The target is the transcriptional regulator MntR from the Bacteroidota/Chlorobiota group.

Target sequence: MASEQIENYLKNIYKLSSNEGKVTTSSLSEKLQISPASVSEMIKKLAEEGTLTHTPYKGVELTEEGKLLALRIIRKHRLWEMFLVQVLHFGWDEIDDEAERFEHIMSDKMEEKIDHVLGHPSIDPHGDPIPSKDGVITCSMSYPIADAHEGATVRVLRVSDANSEMLQYVSSIGISLHREIVIRQKMSFDNSLLVRIGEREVNLSSTIAANIFVENVEAER

Starting minibinder sequence: RRRRRRRRRRRRRRNREIAAVALELLFDLIENSDVDDEDIFLRYFDQLARILPDDVSIDDFRELIKDIMGDDGDADRREDRIDRILDRLRER

Here is the predicted structure of the unmutated complex.
């Protein structure tokens, strides 16, 4: 089996466990778009190699070795995303697929060079943490803007990169990392939000509001 | 005056370092990728050209890429692929 295939399994097991907790053959099969039979075979092999465990009750869990391998790939992915945006001026909506292509071929030497020229970034273009070389992640406390209170001023810390059309729209209405947003009104009939972004007032659908993650800004009354 | 010259020198050195790293990475992708998607590589090189000093041309890119490639076994195939990408960049 190719090294890239193993790295993709470990990376996606890490991401699923972080977002959903329990990782199953079914959730992996859906995420990777690979048959359940093939997923089961790979999980068995990875368990024999000591990078994960698979139990009936807890599902698939990475070992410490498996987690470190996953985090090294995630680091290469997110460093390349930063390079694409900051240096090559790509839009944040078009970089995930490009970073996917490079993460498996980027050498440790090139990773170090990218990290150096970018100034050792800790956050990627979407607000996700960039793991250290030793697999350390510093997470900030953020919550979906959908859960913000009316009248609050919030600051964008992260935007989900799962949907490129959403990222294009979000950027077009002036939302970017660290942007301050004022919650004007929450609409009970569809759970959308009326917000002010700079001088514009914009309605955020409930779907978009669930994918923008914010922190409260200390109010000045 | 002396502080402004030092800042400009550091910025030019930083930009050249960034460009060199980007070219190394793009060369590695060209070498290790079976993808025949020259449009994406053309975009990468186009964006790189925008951050280079004014006195660096597309021909300078070609020479820098050749220096990075080295003397190895599939050099003719790699050179042809890179030349096609650079020729398309010139036509824009």
């Amino acid at each position: 089996m190719a090294s890239e295939q193993i790295e993709n399994y470990l990376k996606n097991i890490y991401k699923l466990s972080s977002n959903e907790g329990k990782v199953t053959t079914s959730s992996l099969s859906e995420k990777l778009q690979i048959s359940p039979a093939s997923v089961s075979e790979m999980i068995k092999k990875l368990a024999e190699e000591g990078t994960l465990t698979h139990t009936p009750y807890k599902g698939v869990e990475l070992t410490e070795e498996g987690k470190l391998l996953a985090l090294r790939i995630i680091r290469k992915h997110r460093l390349w995303e930063m390079f694409l945006v900051q240096v090559l001026h790509f839009g944040w909506d078009e970089i995930d697929d490009e970073a996917e292509r490079f993460e498996h071929i980027m050498s440790d030497k090139m990773e170090e060079k990218i990290d150096h020229v970018l100034g050792h970034p800790s956050i990627d273009p979407h607000g996700d943490p960039i793991p250290s070389k030793d697999g350390v992640i510093t997470c900030s406390m953020s919550y979906p803007i959908a859960d913000a209170h009316e009248g609050a001023t919030v600051r964008v810390l992260r935007v989900s990169d799962a949907n490129s059309e959403m990222l294009q729209y979000v950027s077009s209405i002036g939302i970017s990392l660290h942007r301050e947003i004022v919650i004007r009104q929450k609409m009970s009939f569809d759970n959308s939000l009326l917000v002010r972004i700079g001088e514009r007032e914009v309605n955020l659908s409930s779907t978009i509001a669930a994918n923008i993650f914010v922190e409260n800004v200390e109010a000045e009354r | 005056r002396r502080r402004r010259r030092r800042r400009r020198r550091r910025r030019r050195r930083r930009n050249r370092e960034i460009a060199a790293v980007a070219l190394e990475l793009l060369f590695d992708l060209i070498e290790n990728s079976d993808v025949d998607d020259e449009d994406i590589f053309l975009r990468y090189f186009d964006q790189l050209a925008r951050i280079l000093p004014d006195d660096v041309s597309i021909d300078d890119f070609r020479e820098l890429i050749k220096d990075i490639m080295g003397d190895d076994g599939d050099a003719d195939r790699r050179e042809d692929r890179i030349d096609r990408i650079l020729d398309r960049l010139r036509e824009r």

Every structure and outcome here is predicted, and none comes from a measurement.

The first mutant carries A22Y and Q47D, and it comes out behind the starting design in the prediction. In the starting binder, A22 of helix 1 lies against target F83, and Q47 of helix 2 against target L88. The mutant cannot be placed reliably on the target, so its contacts are unknown. Tyrosine may be too bulky for the alanine's space, or aspartate may sit poorly beside a leucine. The starting design remains the parent sequence, which is replaced only when a mutant comes out ahead.

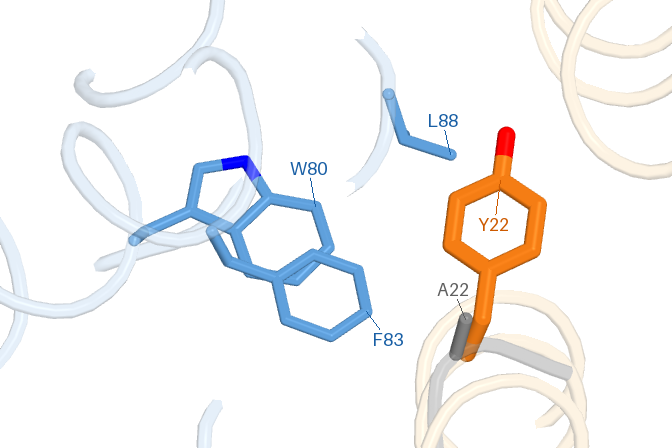
Binder substitution A22Y, with the old side chain in gray, the new one in orange, and target W80, F83 and L88 in blue. Dashes in these pictures mark polar contacts in a single prediction; the discussion ignores those that don't recur across predictions.

Combining E24S with Y44L puts the mutant behind the parent sequence. Binder E24 forms a salt bridge with target K113 and touches M110, while binder Y44 nestles among target W80, L84, L88, F90 and F102 and hydrogen-bonds to E98. No dependable arrangement emerges for the mutant, but serine lacks the charge for that bridge, and leucine has neither tyrosine's broad ring nor its hydroxyl. Either loss could matter.

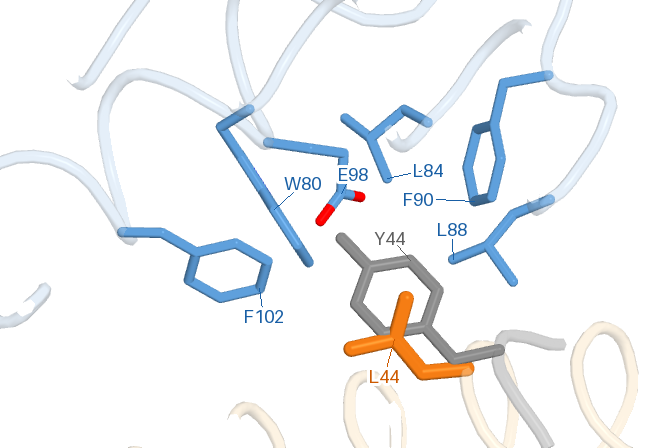
Binder substitution Y44L among target W80, L84, L88, F90, E98 and F102.

With E24D and L26H, the prediction places the mutant far behind. Aspartate keeps the charge of binder E24 but has less reach toward target K113. Binder L26 has no stable contact with the target, so histidine may instead disturb the binder's own packing. Both ideas are tentative, because the mutant's position on the target is uncertain.

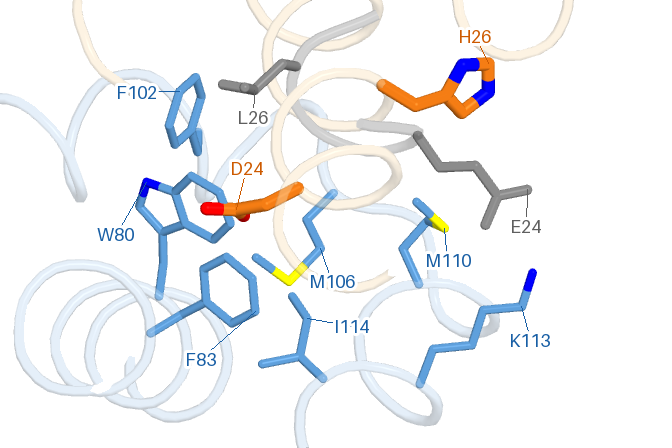
E24D and L26H overlaid on the parent's pose, near target W80, F83, M110 and K113.

The pair E24Q and L29D comes out far behind the parent sequence. Binder L29 normally rests on target F102 and I105, a nonpolar surface that would offer aspartate little compensation for shedding its water. Glutamine at binder position 24 also removes the charge that pairs with target K113. The model offers no trustworthy complex in which to check either explanation.

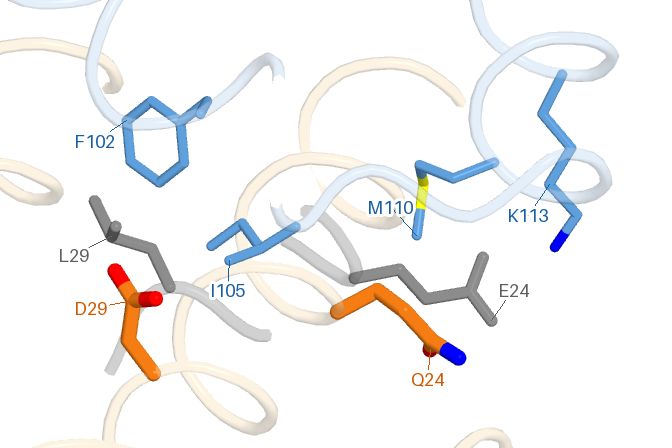
Binder substitutions L29D and E24Q with target F102, I105, M110 and K113.

Substituting E24K and I51V leaves the mutant behind in the prediction. Its placement is unresolved, but lysine would bring a positive charge to the site facing target K113, whereas binder I51 only grazes target V87 and H89. Serine, aspartate, glutamine and lysine at position 24 all appear in mutants that trail. This suggests a preference for glutamate, although each comes with a second substitution.

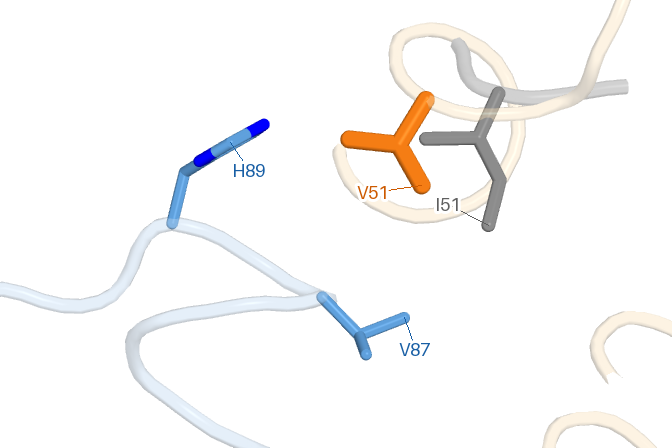
Binder substitution I51V beside target V87 and H89.

The mutant with R14D and I40R comes out far ahead. Binder I40 scarcely reaches target E98 and R101, but R40 lies along both, touches F102 and forms a salt bridge with E98. Meanwhile, binder D14 gives up the packing and backbone hydrogen bond that R14 makes with target V117. Helix 1 contacts also shift: binder L25 gains target F83, and binder D28 and L29 gain target M110, while I18 and V21 of the binder lose some packing. R40 is the likelier source of the gain, despite the like charge of nearby target R101, but it is not tested alone. Both substitutions enter the parent sequence.

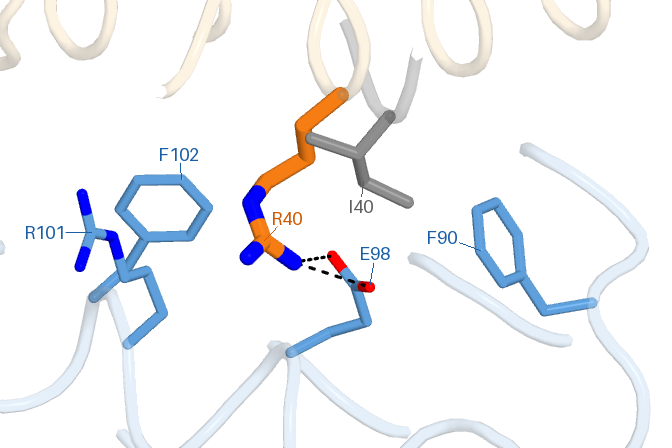
Binder substitution I40R with target F90, E98, R101 and F102.

Introducing I18Q and S33P puts the mutant behind this new parent. Binder Q18 touches target V87 and V117, just as isoleucine does, and loop position 33 has no lasting target contact in either form. Elsewhere, binder D37 loses its salt bridge to target R101, binder D28 trades target M110 for a bridge to K113, and binder V35 meets target I105. Proline restricts the backbone and may reshape the loop unfavorably.

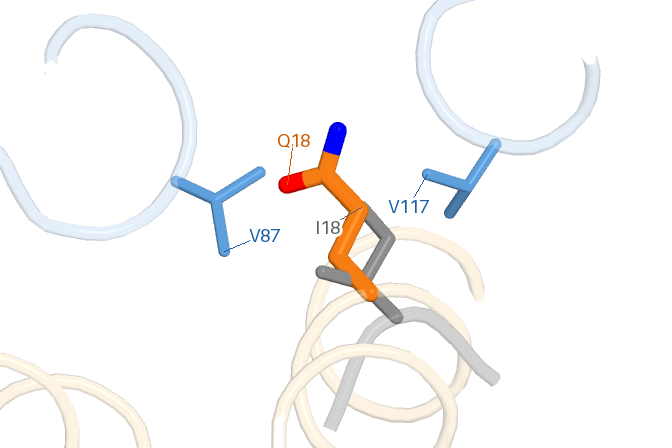
Binder substitution I18Q beside target V87 and V117.

D36V together with Q47K comes out behind in the prediction. Binder V36 makes a new contact with target F102. Binder K47 keeps target L88 and adds F90, though it loses glutamine's hydrogen bond to the L88 backbone. The cost may lie with their neighbors, since binder D37 loses its bridge to target R101 and binder F41 leaves target F102. A new hydrophobic contact need not help if it displaces existing ones.

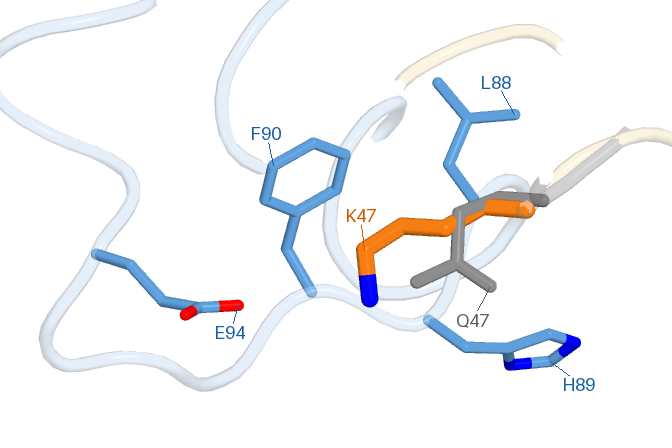
Binder substitution Q47K with target L88, H89, F90 and E94.

When I18Q is paired with Q47K, the mutant comes out ahead. Binder K47 again lies across target L88 and F90, which suits the long hydrocarbon stem of lysine. Binder Q18 keeps target V87 but not V117, and binder Y44 loses target L88. This time the bridge from binder D37 to target R101 survives. The comparison suggests that S33P and D36V burden the two preceding mutants, although effects need not simply add. I18Q and Q47K are carried forward.

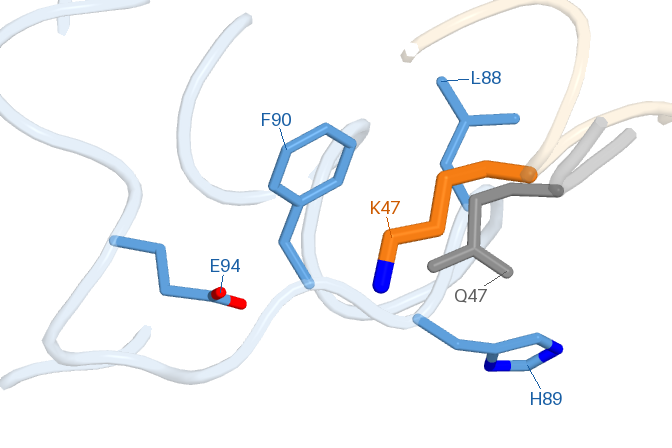
Binder substitution Q47K, shown against target L88, H89, F90 and E94.

A mutant bearing F41I and Y44H falls far behind the updated parent sequence. Binder F41 leans on target F102, and isoleucine does not maintain that contact. Binder H44 touches target W80 and F102, but lacks tyrosine's packing with L84, F90 and E98 and its hydrogen bond to E98. Binder L26, L29 and R43 lose contacts too. The smaller side chains probably leave this largely aromatic patch underfilled.

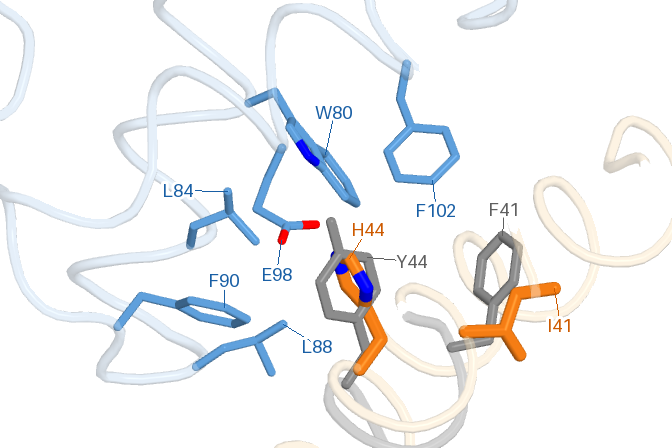
Binder substitutions Y44H and F41I among target W80, L84, F90, E98 and F102.

For L25S with R40F, the prediction is far behind that of the parent. Binder L25 covers target F83, M110 and I114, a nonpolar surface poorly matched to serine's hydroxyl. Phenylalanine at binder position 40 cannot reproduce arginine's salt bridge with target E98. The mutant finds no convincing fit, so the share of each substitution remains open.

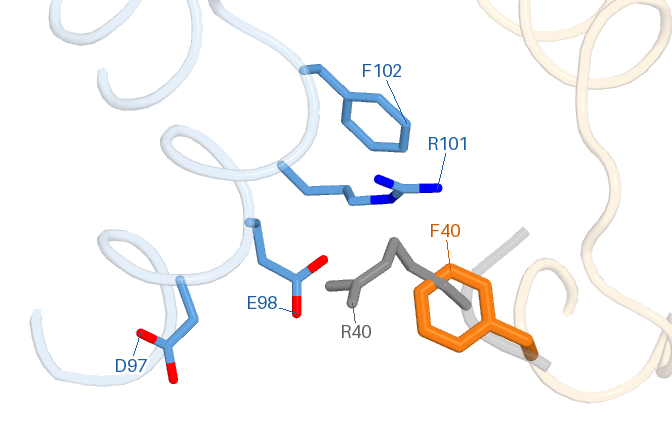
R40F overlaid on the parent's pose, with target D97, E98, R101 and F102.

At the same positions, L25Q and R40E come out far behind. Glutamine would bring a polar amide to the nonpolar surface around target M110, and glutamate would face target E98 with a like charge. The mutant's contacts cannot be assigned, but any attraction between binder E40 and target R101 appears insufficient to rescue this pair.

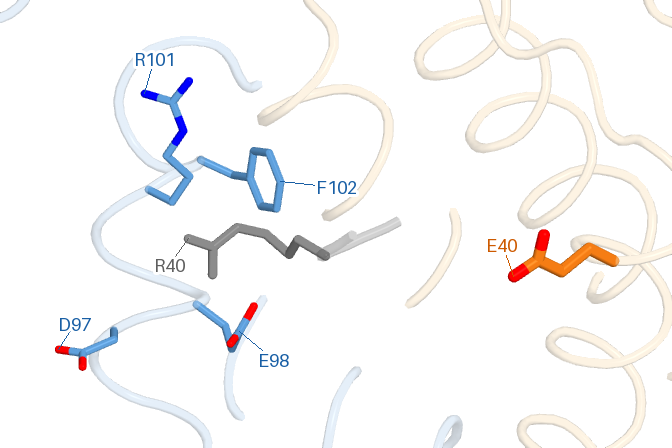
R40E overlaid on the parent's pose, with target D97, E98, R101 and F102.

The substitutions R43D and K47Y place the mutant far behind. In the parent, binder R43 touches target F90 and forms a salt bridge with E94, which aspartate would tend to repel. A rigid tyrosine ring may also fit less easily over target L88 and F90 than flexible lysine does. These inferences rest on the parent, as the mutant has no well-defined position.

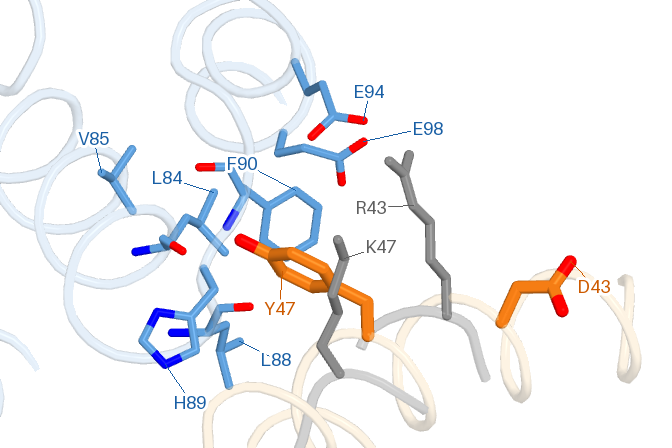
K47Y and R43D overlaid on the parent's pose, near target L88, H89, F90 and E94.

With S33D and D37L in the binder's loop, the mutant lands far behind the parent sequence. Binder S33 merely brushes target I105, whereas binder D37 forms the salt bridge with target R101 that leucine cannot make. The mutant complex is too uncertain to inspect, but the outcome agrees with earlier setbacks in which this bridge disappears.

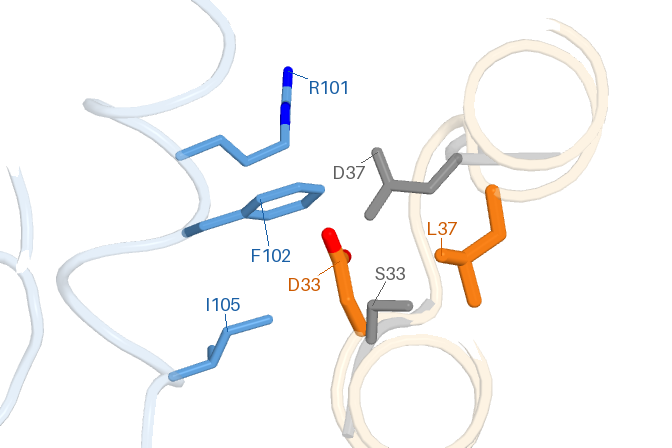
Binder substitutions D37L and S33D with target R101, F102 and I105.

N32Y combined with K47V comes out far behind in the prediction. Binder Y32 touches target I105 as asparagine does, gaining no new partner for its bulk. Binder V47 retains target L88 but no longer reaches F90. Valine's shortness and its weaker tendency to form helices may both contribute, though the modest contact change does not fully explain so large a drop.

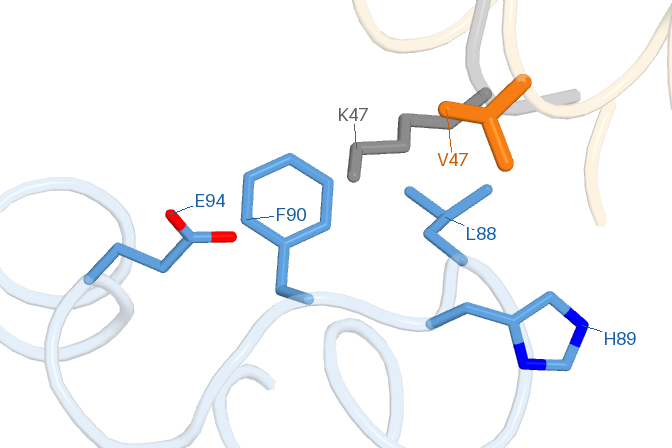
Binder substitution K47V with target L88, H89, F90 and E94.

The Q18M and R40A mutant finishes far behind its parent. Binder M18 adds target V117 to the contact with V87, but binder A40 only skims target E98 and R101, losing the salt bridge and the packing on F102. Binder R43 also leaves target F90 and E94 and sits near the like charge of R101, while binder N32 loses target I105. Arginine at position 40 thus seems to support the surrounding interface as well as making its own contacts.

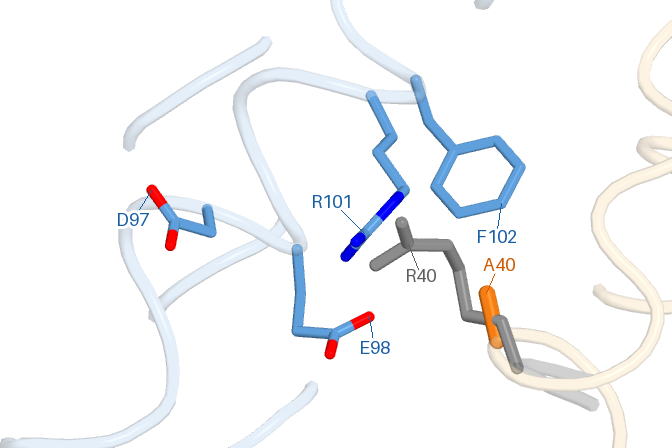
Binder substitution R40A with target D97, E98, R101 and F102.

Making L26M and L48Y together sends the mutant far behind in the prediction. In the parent, binder L26 rests against target W80, and binder L48 against target L88. Both replacements remain largely nonpolar, so shape may be the difficulty, particularly the larger ring at position 48. Without a reliable model of the mutant complex, this is conjecture.

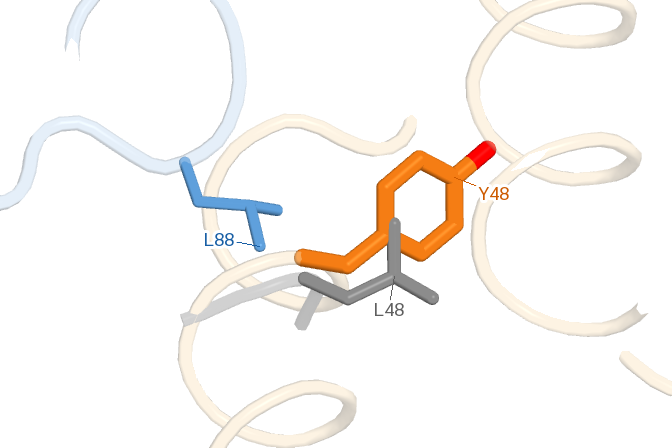
Binder substitution L48Y beside target L88.

The mutant carrying L25A and E91R comes out ahead of the parent sequence. Binder L25 contacts target F83, M110 and I114, whereas A25 contacts W80, F102 and M110. Binder V21 moves from target V117 to F83, binder E17 gains V117, and binder Q18 hydrogen-bonds to the V117 backbone, while binder L26 and L29 lose target W80. A small nonpolar side chain may let helix 1 settle differently without introducing a polar group, as serine or glutamine would. Binder position 91 has no persistent target contact before or after, although an indirect contribution cannot be excluded. Both substitutions are kept.

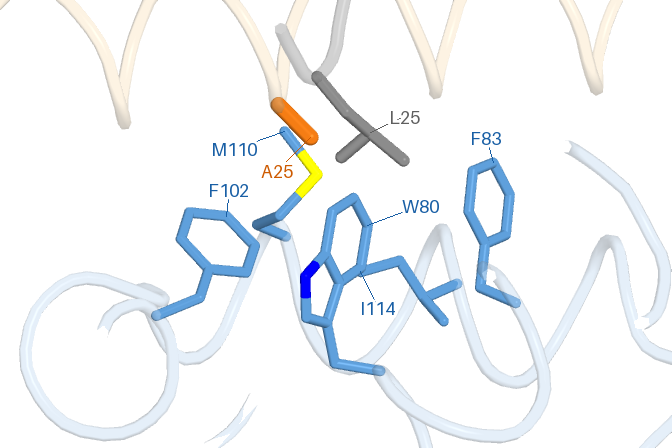
Binder substitution L25A among target W80, F83, F102, M110 and I114.

The best design overall therefore carries R14D, I18Q, L25A, I40R, Q47K and E91R. It comes out far ahead of the starting design in the prediction, and its interface is modelled with confidence.

Final sequence: RRRRRRRRRRRRRDNREQAAVALEALFDLIENSDVDDEDRFLRYFDKLARILPDDVSIDDFRELIKDIMGDDGDADRREDRIDRILDRLRRR

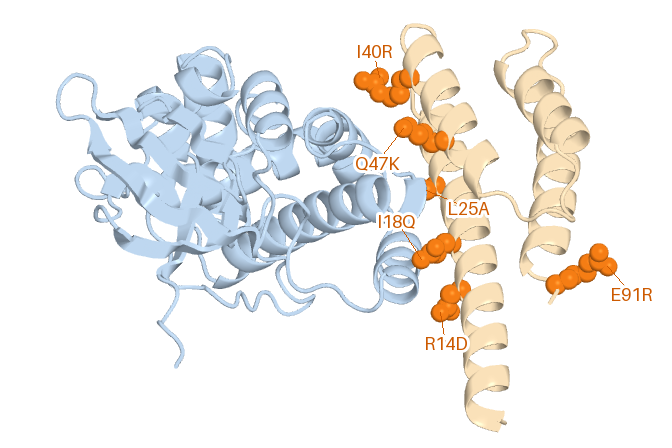
The whole final complex, with the target in pale blue, the binder in pale orange, and side chains that differ from the start as orange spheres.

The predictions favor a binder that covers the target's nonpolar surface around W80, F83, L88, F90 and F102 and pairs with the charges at its edge. Because substitutions come in pairs, the preferences at single positions are inferences. On binder helix 2, they point to arginine at 40 for a salt bridge with target E98, tyrosine at 44 for broad packing and a hydrogen bond to E98, and long, flexible side chains at 43 and 47, here arginine and lysine, to reach target F90.

On binder helix 1, the predictions favor alanine at 22 and 25, nonpolar V21 and L29 against target F83 and F102, and glutamate at 24 opposite target K113. Glutamine at 18 can both pack on target V117 and hydrogen-bond to its backbone. The changes to avoid in the binder are polar or charged groups at 25 and 29, bulky rings at 22 and 48, smaller side chains at 44, loss or reversal of charge at 24, 40 and 43, and loop substitutions that separate binder D37 from target R101.